A nanobody against a DUF503 domain-containing protein

A tyrosine on a β-strand is the landmark of this site on a DUF503 domain-containing protein from a Bacillota bacterium. Beside that strand runs a helix bearing histidine, glutamate, glutamine and arginines. All structures and outcomes here reflect how a predictive model saw the interface, and none was measured at the bench.

Target: MVIGVLEIQLYLHGVRSLKGKRSLLQPLLHKLRRKFNVSVLETGARDLWQRSEVAVVCAAATPALAHRELEAVLAFTQREPGLEISDYTLEII

Starting nanobody: QVQLVESGGGLVQVGGSLRLSCVVSGSIPHFGIVGWYRQAPGKRREMVADITSYGNTNYAGSVKGRFTISRDNAKKTSYLQMNNVKPEDTGVYYCRLFSGGSYWGQGTQVTVSS

In silico complex, binder last:
Amino acid sequence: MVIGVLEIQLYLHGVRSLKGKRSLLQPLLHKLRRKFNVSVLETGARDLWQRSEVAVVCAAATPALAHRELEAVLAFTQREPGLEISDYTLEII
Amino acid sequence: QVQLVESGGGLVQVGGSLRLSCVVSGSIPHFGIVGWYRQAPGKRREMVADITSYGNTNYAGSVKGRFTISRDNAKKTSYLQMNNVKPEDTGVYYCRLFSGGSYWGQGTQVTVSS
């Protein structure tokens, strides 16, 4: 059993309030929890309107399975309108 | 350094076909997700298709059923087969690679003429 950890740095285009940020970010987090077998939370830049740091964690039987799941999460995230992935890290523990 | 080189662009007639290639060179830890994007004049860059390292694909609604993304892991290459092209497919096509970081190609022009 391994643990996969994906950390995503997001830029949120056109966001002008914390309320606006939550309106864009919360649907993404809910979709990720529904579509993938992962835990998801915002871990940083919570006080910034146009930035977010999000962690996605999975447990998997093998490193390949963890990588596959988290890569699918990364692909899904880059498709979301109004968001841009500026950087990411992916580690298997 | 990592370089992405797109090729295969050019002039194509409406209803015709074109195949784009994105070749990755340089040292990368893993041949990861490849995305194809396009940008028409005066518009924002938009995603067209992507493919994960495990072969899972996704397409924008505007190209679904007409375009096919594929990859050859041994050659570190992704292909975008464009069939039944339309005038709205005109633009510069870019590939993007996620592999320990995010990398972009310089783009290849596709022009659809009537």

Residues are numbered sequentially along each chain, without an antibody numbering scheme. At the outset, the nanobody's CDR3 lay along the target strand around I85 and Y88, while CDR1, CDR2 and part of the framework covered the helix from A64 to R79. Every mutation was made in the nanobody, on the running best.

1. With F98L and G101K in CDR3, the variant was expected to be a stronger binder and became the running best. F98 had rested against the target's L74, Q78, I85 and Y88. The smaller leucine kept Q78 and Y88 and added a backbone hydrogen bond to Y88, while K101 only grazed the strand. The binder's S99 lost its bond to Y88, but G100 gained a backbone-to-backbone one. The loop may have settled better along the strand, though neither mutation can be credited alone.

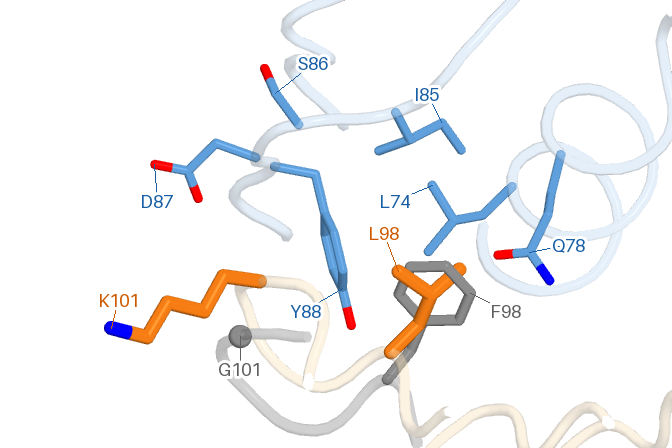
F98L and G101K beside target L74, Q78, I85, S86, D87 and Y88, with old side chains gray, new ones orange and target residues blue. Each close-up shows one of several predicted models, with close polar atoms joined by dashes; the text goes by what most predictions agree on, which may be fewer bonds.

2. S53D, in CDR2, was expected to give a weaker binder. The serine had hydrogen-bonded to the target's E71 through both backbone and side chain. Aspartate kept the backbone bond but put a negative charge next to the glutamate, a likely cost that new contacts elsewhere, to H67 and R79, did not offset.

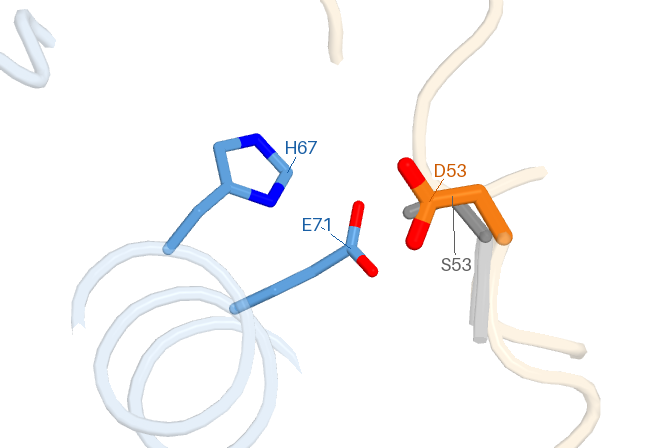
S53D with target H67 and E71.

3. S53R was expected to make a much weaker binder. Arginine kept the backbone bond, formed a salt bridge with the target's E71 and hydrogen-bonded to H67, so the contacts do not explain the loss. With both charges faring poorly, the position may simply suit a small, neutral hydroxyl.

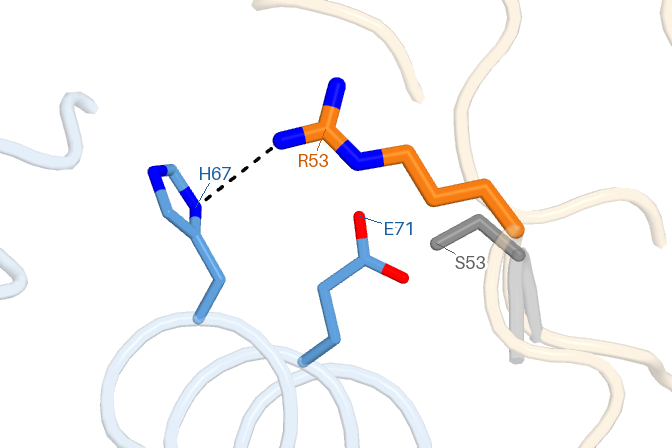
S53R with target H67 and E71.

4. Combining S53P with K101A left a variant expected to be a far weaker binder. It could not be placed reliably on the target. Proline has neither the hydroxyl nor the backbone NH that serine could offer E71, which makes it a suspect, but the lysine near the target strand was removed at the same time.

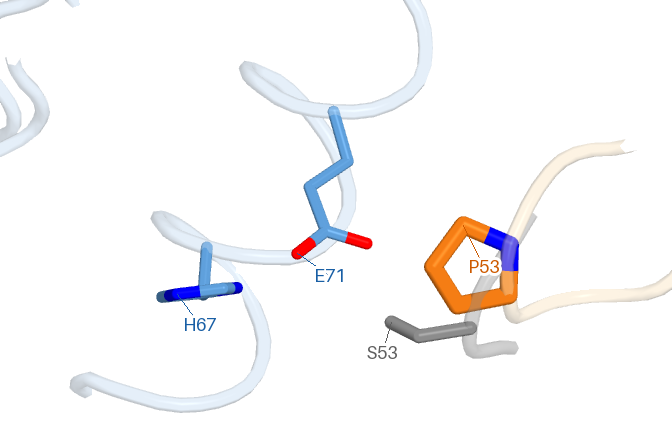
S53P with target H67 and E71.

5. N58E, in CDR2, left predicted binding about the same, and the running best stood. Glutamate lay against the target's R79 as asparagine had, without forming the salt bridge its charge might suggest.

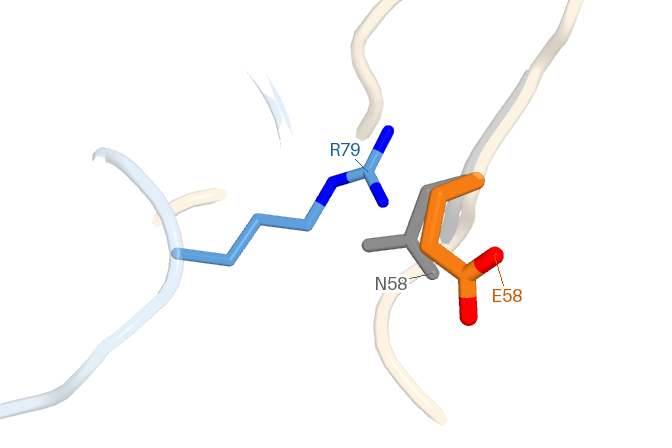
N58E with target R79.

6. A much weaker binder was expected from Y54I with G100D. No trustworthy complex emerged. Y54 had hydrogen-bonded to the target's H67 and the backbone of A64, which an isoleucine side chain cannot do. Aspartate meanwhile put a charge where G100 met Y88 backbone to backbone, so either change could have been responsible.

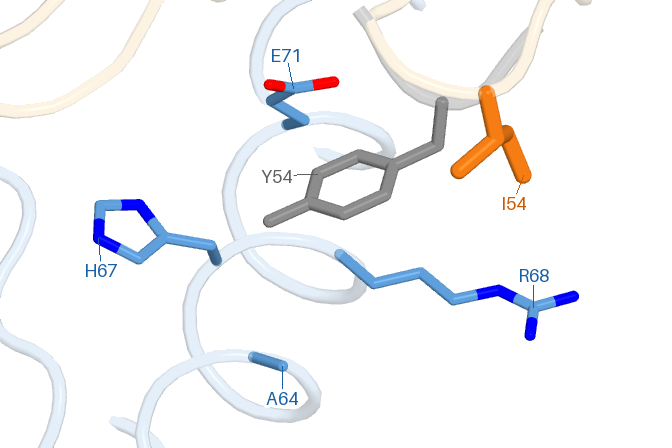
Y54I with target A64, H67, R68 and E71.

7. The variant carrying S53T and L98N was expected to be a far weaker binder. Threonine preserved serine's bonds to the target's E71. Asparagine stayed against Y88 but lost the backbone bond to it, and exchanged packing on Q78 for a hydrogen bond. Losing a nonpolar side chain between helix and strand seems the likelier cause, although threonine's extra methyl was not tested separately.

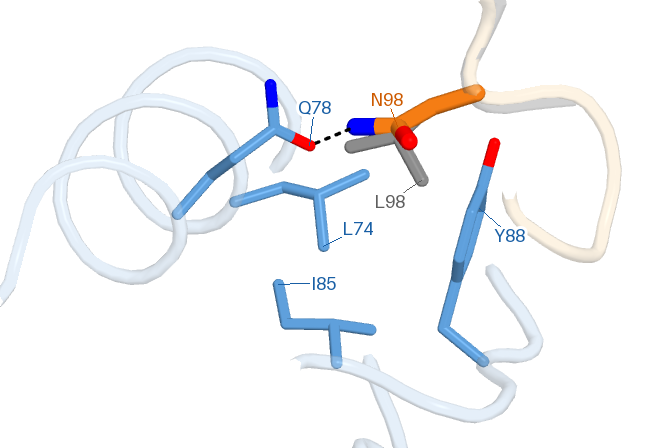
L98N with target L74, Q78, I85 and Y88.

8. L98R and S99H together were expected to yield a much weaker binder. The modelled placement was too uncertain to read contacts from. S99 had only brushed the target's Y88, whereas L98 had sat against Q78 and Y88, so a long, charged side chain at 98 was plausibly the greater disturbance.

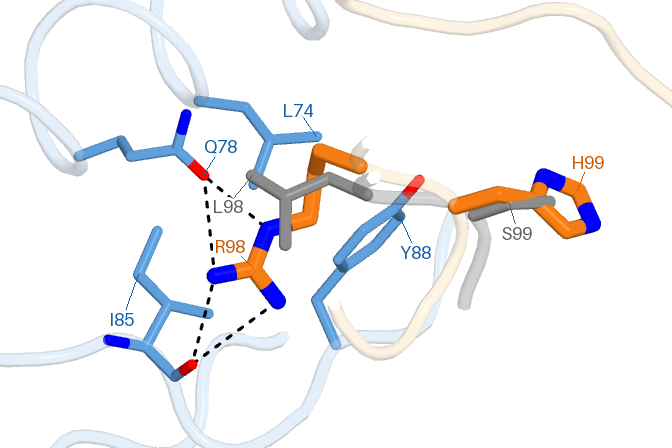
L98R and S99H with target L74, Q78, I85 and Y88.

9. S99Y with G100S was expected to bind about as well as the running best, and was not kept. Tyrosine made as little contact with the target's Y88 as serine had, and S100 retained glycine's backbone bonds to it. The loop evidently tolerated this pair without profiting from it.

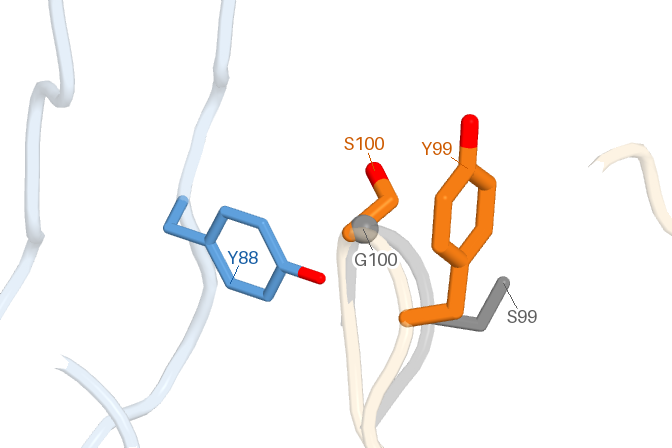
G100S and S99Y with target Y88.

10. For L98W with K101H, the expectation was a far weaker binder. Tryptophan contacted the target's Q78, I85 and Y88, and histidine hydrogen-bonded to D87. However, position 98 lost its backbone bond to Y88, and so went the backbone-to-backbone bond from G100. The bulky indole may have pushed the loop off the strand, though the histidine could have contributed.

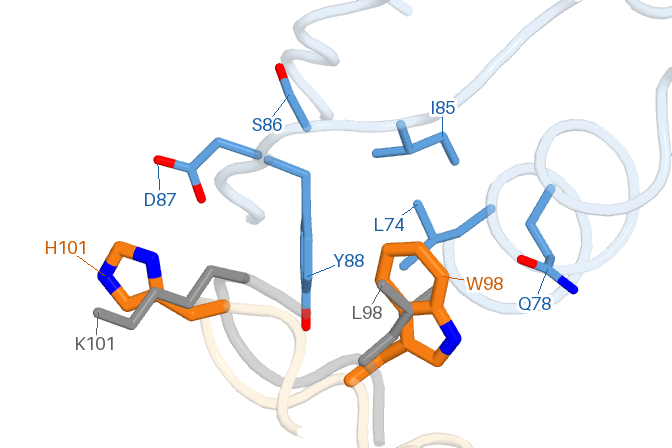
L98W and K101H with target L74, Q78, I85, S86, D87 and Y88.

11. S99W and S102Y, both in CDR3, were expected to produce a weaker binder. Tryptophan remained at the fringe of the target's Y88. Tyrosine traded serine's glancing contact with S86 for packing against E84 and I85. More bulk brought no benefit, and the contacts give no clear reason for the decline.

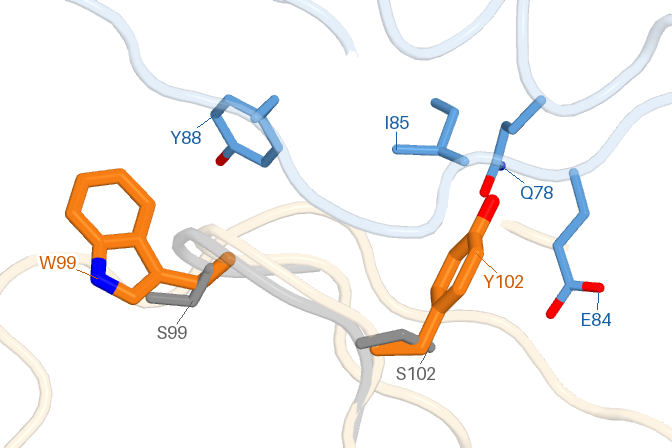
S102Y and S99W with target Q78, E84, I85 and Y88.

12. Y54H with S102G was expected to be a stronger binder, and both mutations were carried forward. Histidine gave up tyrosine's contacts with the target's A64 and E71 but still hydrogen-bonded to H67 and leaned on R68. G102 made a new backbone-to-backbone bond with S86, the binder's S99 regained its bond to Y88, and T52 met E71. Glycine's flexibility may have let CDR3 pair further along the strand, but its share cannot be separated from the histidine's.

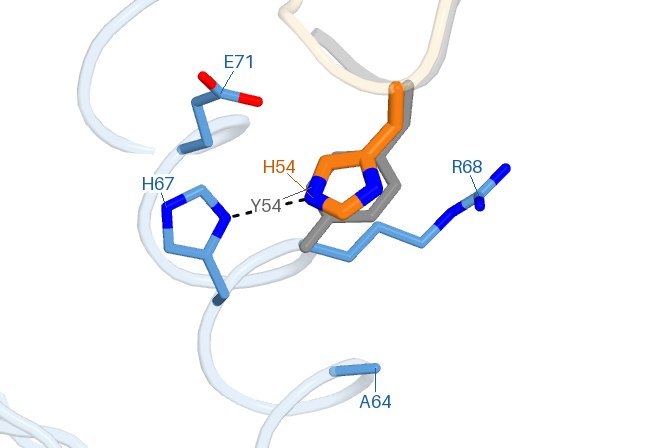
Y54H with target A64, H67, R68 and E71.

13. S53A paired with R96M was expected to be a much weaker binder. It had no dependable docked position. Alanine removed the hydroxyl facing the target's E71. In CDR3, methionine could not replace arginine's hydrogen bonds to Q78 and the I85 backbone or its salt bridge with E84. Either loss of polar contact might have been enough.

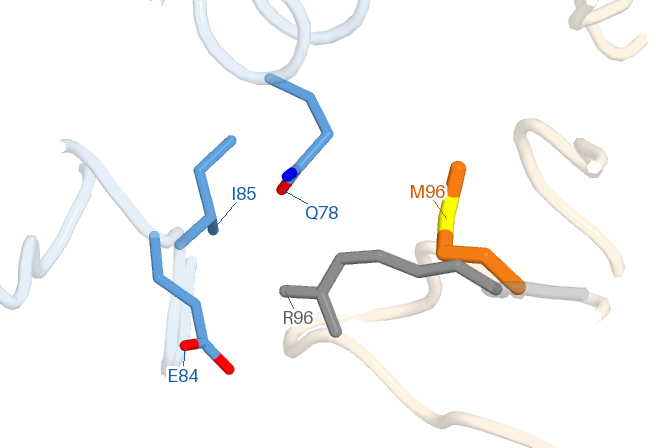
R96M laid onto the earlier design's pose, with target Q78, E84 and I85.

14. A far weaker binder was also expected of N58L with G100P. Leucine lay against the target's R79 much as asparagine had. Proline touched Y88, but the backbone bonds to that residue from positions 98, 99 and 100 all disappeared. Proline's rigid ring and missing NH make it the more probable cause.

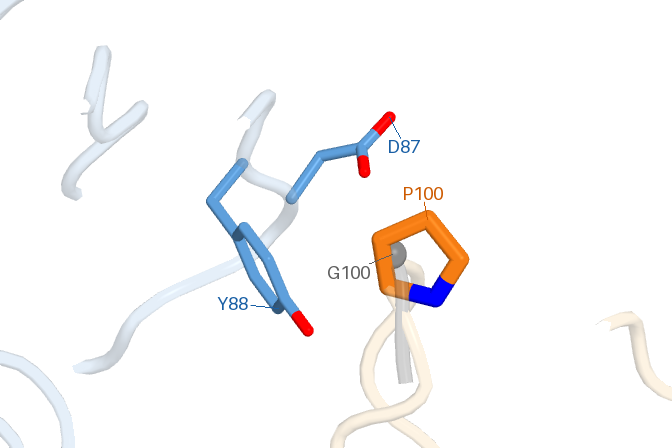
G100P with target D87 and Y88.

15. N58E, tried again on the newer background, was expected to give a stronger binder and became the running best. As before, glutamate simply lay against the target's R79. General attraction between opposite charges may have helped, but the contacts do not explain why a previously neutral mutation now paid off.

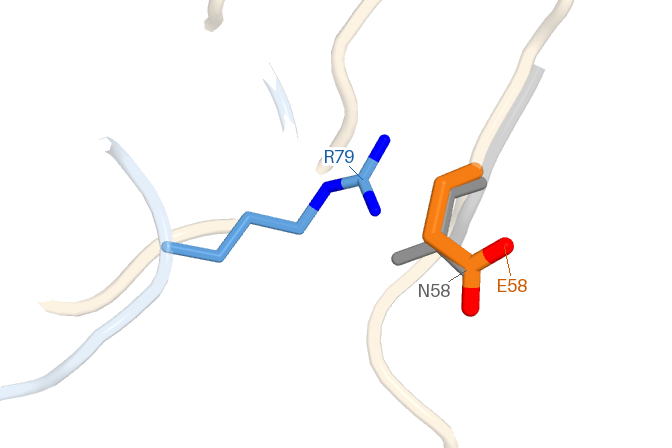
N58E with target R79.

16. With S53Q and L98F, the variant was expected to be a much weaker binder. Its position on the target was unresolved. Leucine had by then been contacting the target's L74, Q78, I85 and Y88, but phenylalanine had reached the same residues in the starting design. Suspicion therefore leans toward the longer side chain facing E71, without clearing the phenylalanine.

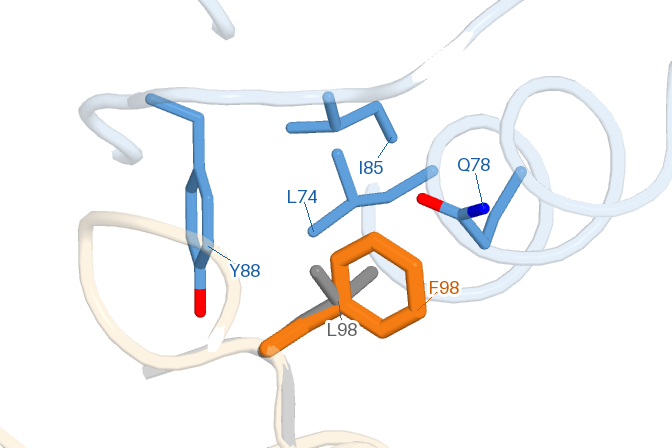
L98F laid onto the earlier design's pose, with target L74, Q78, I85 and Y88.

17. G100A alone was expected to make a far weaker binder. Alanine lost glycine's backbone bonds to the target's Y88 and merely skimmed D87. The binder's S99 also let go of Y88, R96 lost its bond to Q78, and K101 lost a salt bridge it had acquired with D87. The loop seems to have shifted as a whole. Size alone cannot be the reason, since serine was tolerated here alongside S99Y in an earlier background.

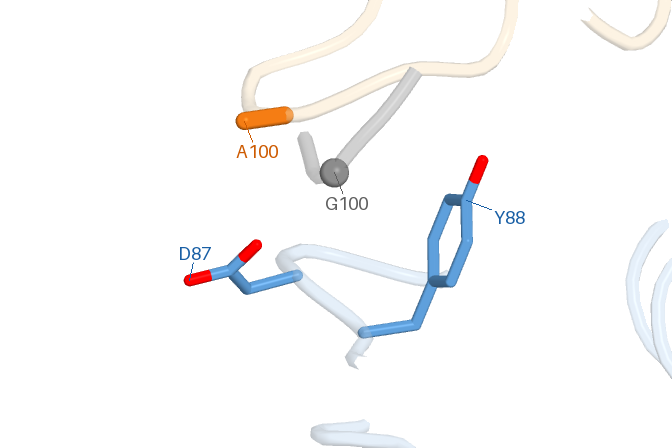
G100A with target D87 and Y88.

18. K101D with G102L gave a variant expected to be a much weaker binder. Aspartate replaced the salt bridge to the target's D87 with a close approach of like charges. Leucine rested on I85 and S86 but forfeited the backbone pairing with S86. Both changes plausibly loosened CDR3, and contacts to H67, Q78 and Y88 were lost elsewhere.

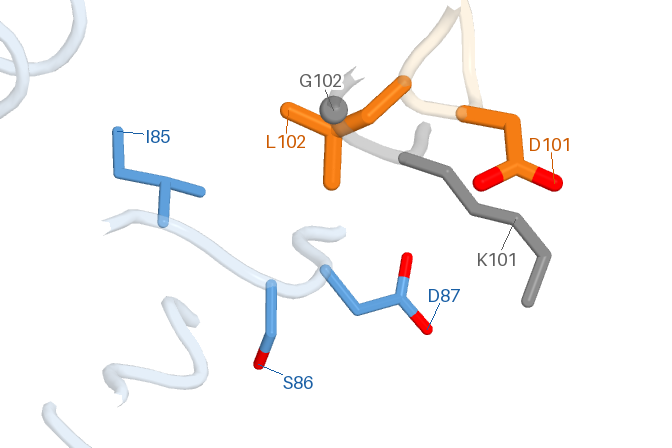
G102L and K101D with target I85, S86 and D87.

19. N56E with R96N was expected to be a stronger binder, and the pair was kept. In CDR2, N56 had scarcely reached the target's R68, whereas glutamate lay along it and formed a salt bridge. N96 retained a hydrogen bond to Q78 but lost arginine's bond to the I85 backbone. The framework's Y37 gained a bond to the Q78 backbone, while T52 left E71. The new charge pair is an appealing explanation, though neither mutation was tested alone.

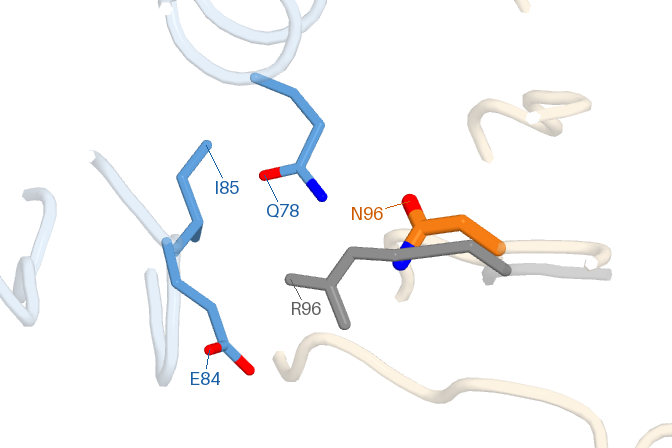
R96N with target Q78, E84 and I85.

The best design overall came from variant 19 and carried Y54H, N56E, N58E, R96N, F98L, G101K and S102G. It was expected to be a far stronger binder than the start, and its interface was modelled with confidence.

Final nanobody: QVQLVESGGGLVQVGGSLRLSCVVSGSIPHFGIVGWYRQAPGKRREMVADITSHGETEYAGSVKGRFTISRDNAKKTSYLQMNNVKPEDTGVYYCNLLSGKGYWGQGTQVTVSS

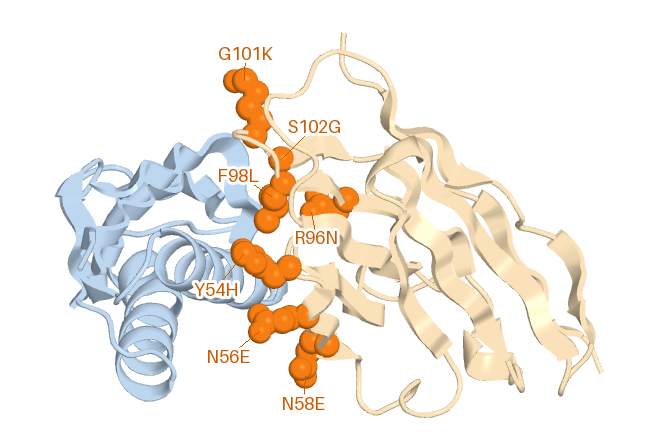
The whole final complex, with the target pale blue, the nanobody pale orange and side chains that differ from the start as orange spheres.

Along the target strand, the predictions favor a CDR3 that pairs backbone to backbone with Y88 and S86. That means glycine at binder positions 100 and 102, a medium nonpolar side chain such as leucine at 98 against Q78, I85 and Y88, and lysine at 101 opposite D87. Position 99 contributes through its backbone, and larger side chains there brought no gain.

Along the helix, they favor serine at binder position 53 for the target's E71, a hydrogen-bonding ring at 54 for H67, and a polar side chain at 96 for Q78. Acidic residues suit the target's arginines, with binder E56 facing R68, and D50 and E58 facing R79. The binder's I33, never varied, supplies nonpolar contact with L74 and A75.

The predictions argue against either charge at binder position 53 and against alanine at 100. On the less certain evidence of paired mutations, they also disfavor proline at 53 or 100, polar or very large residues at 98, an acid facing the target's D87, and bulk at 102. Added side-chain contacts did not make up for lost backbone pairing with the strand.